User: How does this antibody sit on TusB, a sulfurtransferase complex subunit?

Target: MPALHLLANPEAARTCLLAASDGDAVLLIGDGVFARRIAGRSGIRFGVLKDDAASRGLEPMAGLEVLTYDGFVEWVANFAKTVTWR

Starting antibody: VH: EVQLQQSGAELVKPGASVKLSCKASGYTFTSSYMHWVKQRPGRGLEWIGRINADNGITKYNLKFKSKATLTVDKPSSTAYMQLSSLTSEDSAVYYCAREPISNPPSIDYWGQGTTLTVSS VL: QAVVTQESALTTSPGETVTLTCRSSTGDVAQYYIPNWVQEKPRHLFTGLIGGTTNRFPGVPARFSGSLIGNKAALTITGAQTEDEAIYFCALIFDGAWVFGGGTKLTVL

The predicted pose of the binder on its target:
């Protein structure tokens, strides 16, 4: 069953990617937006919350799908489970 | 082997409604969004909206929010678009197109199109 | 809503390299959008070429490549062929919403 990984701690990025399987998604939230250079991987969808990046003075990097809060709620509904990386 | 087979051409009168279909095969229907796109001659492509084939959640272009209603039937792997209160502005070719949910945003396969003619 | 702008027409010759561009009225493509490229051939034959900025779909010839150049998305055809004569649309994606450009008619003479 596909999982949505909420990356809230940039230092957990490597562990998050090792745990993610094809069909999963990774969404950068909170301080996790500092991992915005996270490498893309075939079979995984990568996103970033616009407001969390903007409030930290960060521009999203190419290859990350930019989501509003409404888009975040939709992603939560699209996956069987959600795993948060704090 | 991915195929999106759309319903045949429609000739309808102004004020009516029409329901267009898009039958998917060759992939897991519930693992993708289905998009609908409008094409008029000389006017390029207009994105109408998309539906998650698993949970039915939709997102619409605001221009089409009161015009189009997107639905799916999971057992038949078929997506539908209903267009209401038809006018001559709705005469166009309409396409369904697939976007896998897990990959970076990508519309990879397109249906053959359905021509809708709204005529009095 | 953003307006997505493409060159209306370009002409090239067989063997030449041509680059089509795609920009948004609301910001730099690299910062806010994921581009897709689609080819339309006669009789409404639509084929996806590039998704996720650079990812070529299976079966798409290697001469097609996607990139970001400055504030725009770019589709480059390296060594254009006569069968590449088509209309090319870009689409820019933000928050799950798609906006198509007006399309570029590529003529190969």

Expert: The heavy chain hydrogen-bonds to N78 and forms salt bridges with R45 and E74, while L:D95 hydrogen-bonds to V66 and T68. H: and L: mark the antibody chains, each numbered sequentially; unprefixed residues are the target's. Every structure, and every gain, loss or tie, is a computed estimate rather than a measurement.

User: What about P to R at position H:104 with A to L at L:30?

Expert: Predicted binding is weaker. Both original residues only graze the target. The arginine does no more, the leucine finds no lasting contact, and L:I34 loses G63.

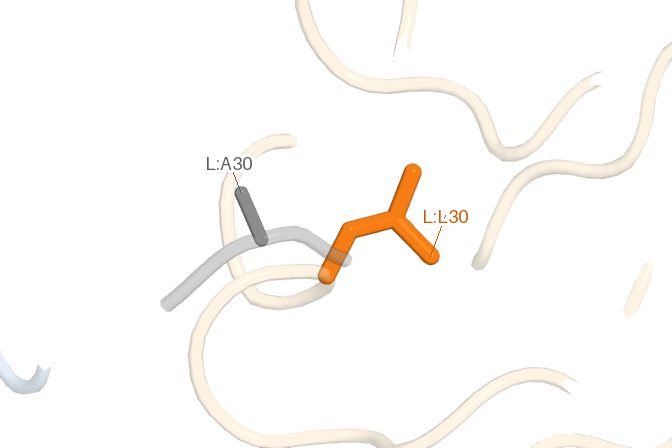
A to L at L:30, with the old binder overlaid on the new pose and no target residue near enough to draw (throughout: old side chain gray, new orange, target blue). The close-ups each come from a single predicted structure, whose polar contacts are dashed; a bond that most other predictions lack is treated as absent in the text.

User: D to I at L:95 and G to D at L:96?

Expert: This variant ranks far lower, with no reliable placement. Isoleucine cannot make L:D95's side-chain hydrogen bonds, and the new aspartate may repel E65.

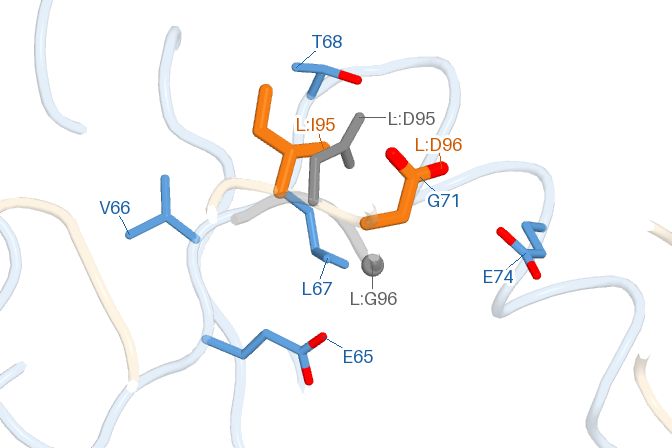
D to I at L:95 and G to D at L:96, overlaid on the earlier pose near E65, V66 and T68.

User: P to W at H:104 and I to W at L:34?

Expert: These swaps are expected to hurt badly, and the pose is uncertain. L:I34 originally rests against G63 and E65, where tryptophan may be too bulky.

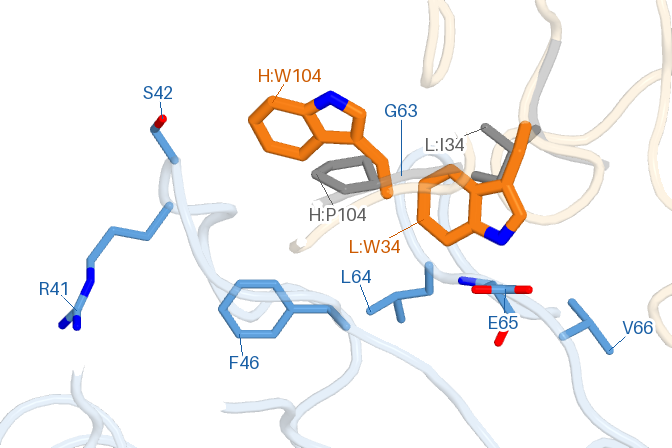
The tryptophans at H:104 and L:34, overlaid on the earlier pose near S42, G63 and E65.

User: N to I at H:55 and F to K at L:94?

Expert: Predicted affinity is much lower. No trustworthy pose emerges, but the pair removes both the asparagine bonding to A77 and N78 and the ring lying against K50, V66 and T68.

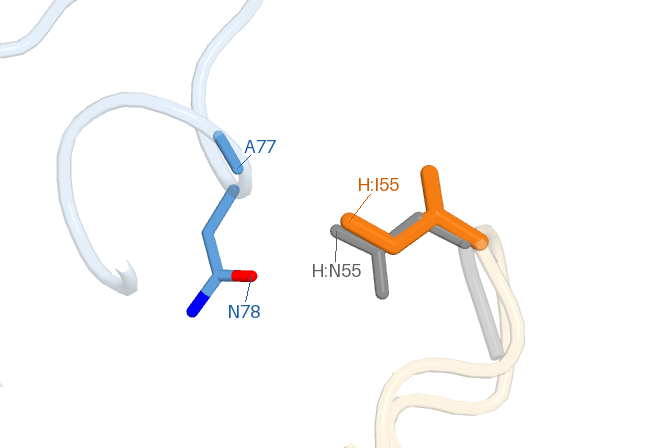
N to I at H:55, overlaid on the earlier pose near A77 and N78.

User: P to G at H:104 and Y to L at L:32?

Expert: Predicted binding is about the same, so the starting design remains the current lead. Old and new residues alike merely brush the target, though H:P105 loses R45.

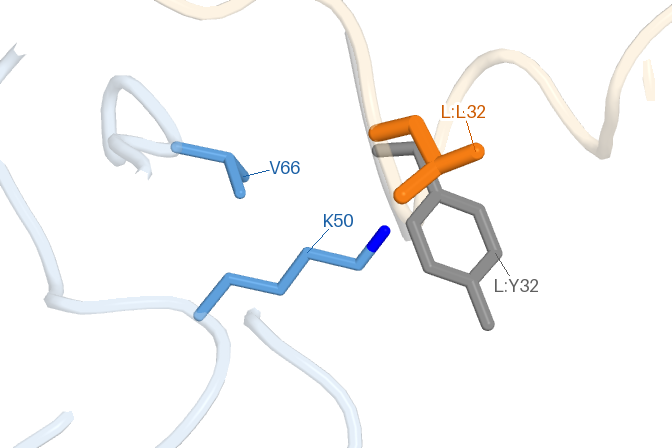
Y to L at L:32, with K50 and V66.

User: Y to D at H:33 and N to R at H:55?

Expert: This variant ranks higher and becomes the current lead. H:D33 trades tyrosine's hydrogen bond to N78 for a salt bridge with R45. H:R55 gives up asparagine's bonds but reaches P2 and the N78 backbone. The pose shifts, and H:K59 replaces H:R50 as E74's partner, so credit is hard to assign.

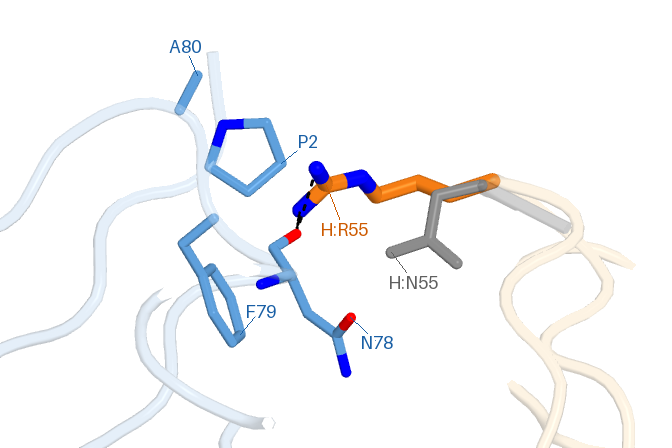
N to R at H:55 near P2 and N78, with the old binder overlaid on the new pose.

User: D to T at H:33 and I to L at L:34?

Expert: It is predicted to bind more weakly. Leucine keeps isoleucine's contacts, whereas threonine loses the R45 salt bridge and gains nothing, making it the likelier cause.

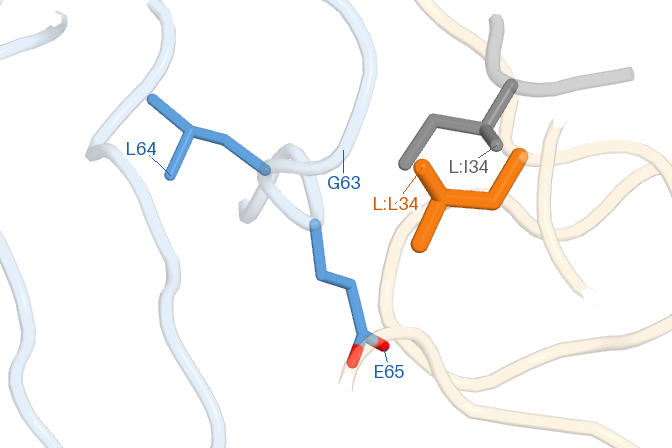
I to L at L:34, with G63, L64 and E65.

User: D to F at H:33 and I to R at L:93?

Expert: Predicted binding is stronger, and both swaps join the current lead. H:F33 also gives up the R45 bridge, but nestles against N78. Where isoleucine had no stable contact, L:R93 forms a salt bridge with E65, apparently tolerating the positive R45 nearby. H:R50 also regains E74.

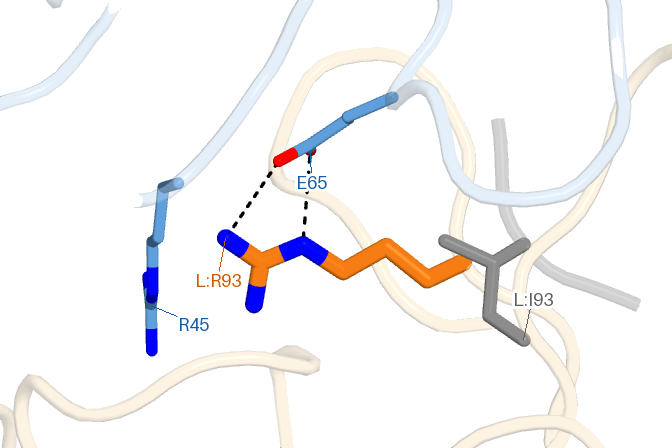
I to R at L:93, with R45 and E65.

User: I to W at H:101 and D to L at L:95?

Expert: Predicted affinity falls sharply. Tryptophan reaches F79, but that position's backbone bond to R45 goes. Leucine still touches V66 through T68, yet without aspartate's hydrogen bonds to V66, T68 and G71.

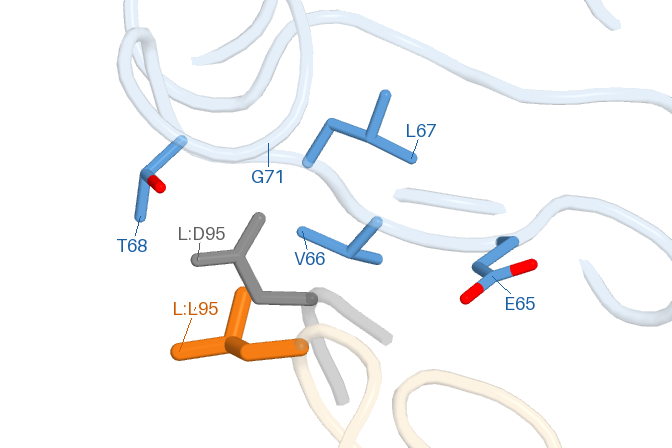
D to L at L:95, with V66, T68 and G71.

User: N to A at H:103 and D to S at L:95?

Expert: The ranking is essentially unchanged, and the current lead stays. Serine keeps the bonds to V66 and T68, suggesting that they matter more than the charge. Alanine drops asparagine's bonds to S42 and I44 at no evident net cost.

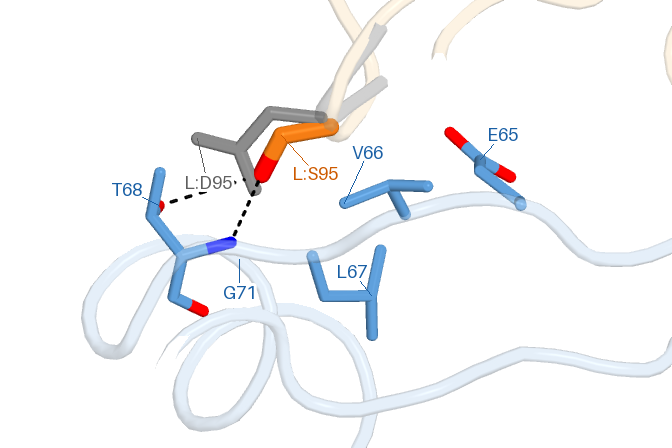
D to S at L:95, with V66, L67 and T68.

User: R to K at H:50 and D to Y at L:95?

Expert: This pair is expected to hurt greatly. Lysine preserves the E74 salt bridge, so suspicion falls on tyrosine, which lies along V66 through T68 without hydrogen-bonding.

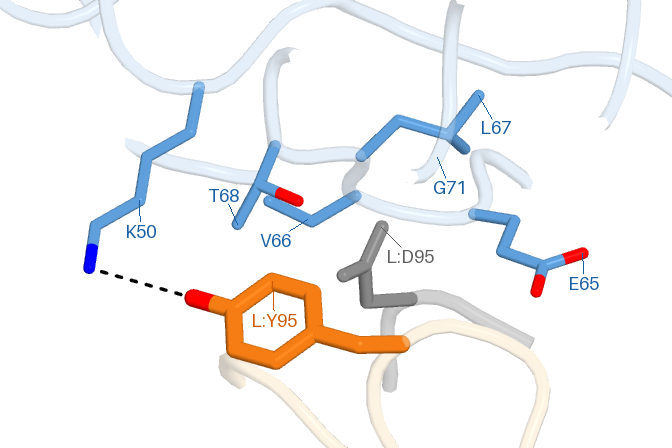
D to Y at L:95, with K50, V66 and T68.

User: I to E at H:57 and D to T at L:95?

Expert: The variant ranks much lower. Glutamate hydrogen-bonds to N78 but loses isoleucine's contact with A77. Threonine, unlike serine, only skims the target; perhaps its branching prevents the close approach those bonds need.

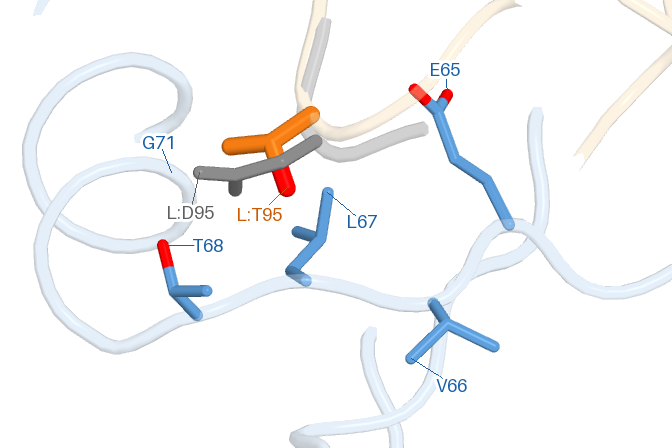
D to T at L:95, with V66, T68 and G71.

User: R to T at H:50 and F to L at L:94?

Expert: Predicted affinity is lower. Threonine loses the E74 salt bridge, and leucine just skims V66, where phenylalanine covers K50, V66 and T68.

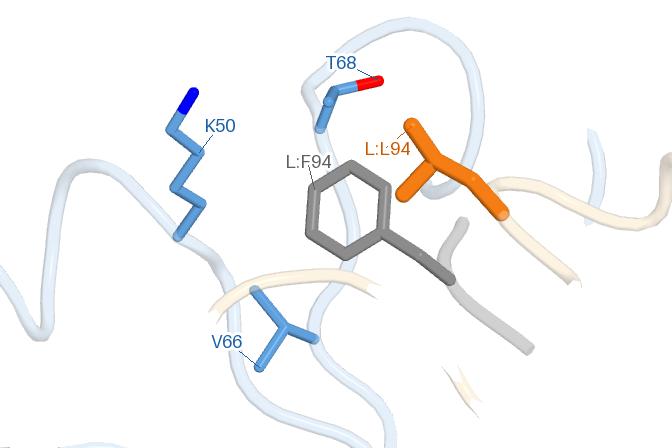
F to L at L:94, with K50, V66 and T68.

User: S to G at H:102 and N to G at H:103?

Expert: This variant is predicted to bind more tightly and takes over as the current lead. H:102 loses its backbone bond to R45, while H:103 exchanges bonds to S42 and I44 for backbone bonds to G43 and R45. H:I101 also gains F79. Glycine's flexibility may let the loop settle better.

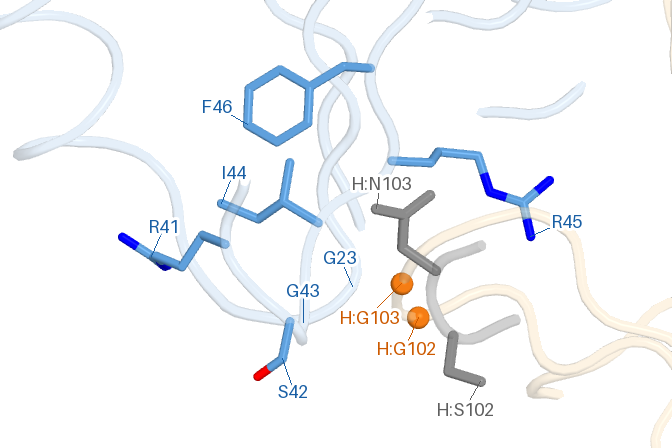
S to G at H:102 and N to G at H:103, with G23, G43 and R45.

User: Y to G at L:32 and I to R at L:34?

Expert: Predicted binding is far weaker. Glycine forfeits tyrosine's hydrogen bond to E59 and contact with P60. Arginine touches G63 instead of L64 and E65, forming no salt bridge.

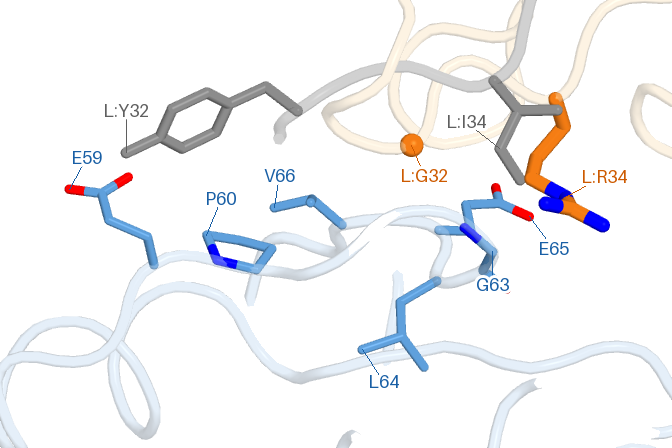
Y to G at L:32 and I to R at L:34, with E59, P60, L64 and E65.

User: Which design ranks highest overall?

Expert: The one carrying H:F33, H:R55, H:G102, H:G103 and L:R93. It ranks far above the start, with a confidently modelled interface.

Final antibody: VH: EVQLQQSGAELVKPGASVKLSCKASGYTFTSSFMHWVKQRPGRGLEWIGRINADRGITKYNLKFKSKATLTVDKPSSTAYMQLSSLTSEDSAVYYCAREPIGGPPSIDYWGQGTTLTVSS VL: QAVVTQESALTTSPGETVTLTCRSSTGDVAQYYIPNWVQEKPRHLFTGLIGGTTNRFPGVPARFSGSLIGNKAALTITGAQTEDEAIYFCALRFDGAWVFGGGTKLTVL

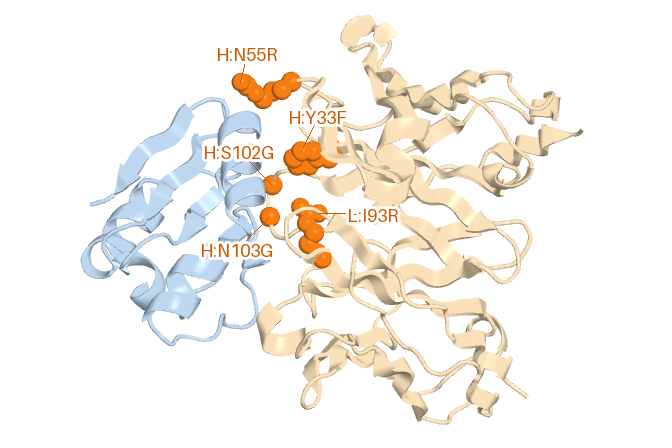
The final complex, target pale blue and antibody pale orange, with changed side chains as orange spheres.

User: What does this target want from a binder?

Expert: The predictions favor a small hydrogen-bonding residue, aspartate or serine, at L:95 against V66 and T68. They favor complementary charges: positive H:50 and H:59 for E74, L:R93 for E65, and H:E99 for R45. Around A77 and N78, they favor hydrophobic H:F33 and H:I57 beside hydrogen-bonding H:N52 and H:R55. Glycines at H:102 and H:103 suit the surface near G43 and R45, while aromatic L:Y32 and L:F94 and aliphatic L:I34 cover the stretch from E59 to T68.

They disfavor bulky or branched residues at L:95, tryptophan or arginine at L:34, and losing the L:94 ring or the H:50 charge. Because every swap comes paired with another, these single-position preferences remain inferences.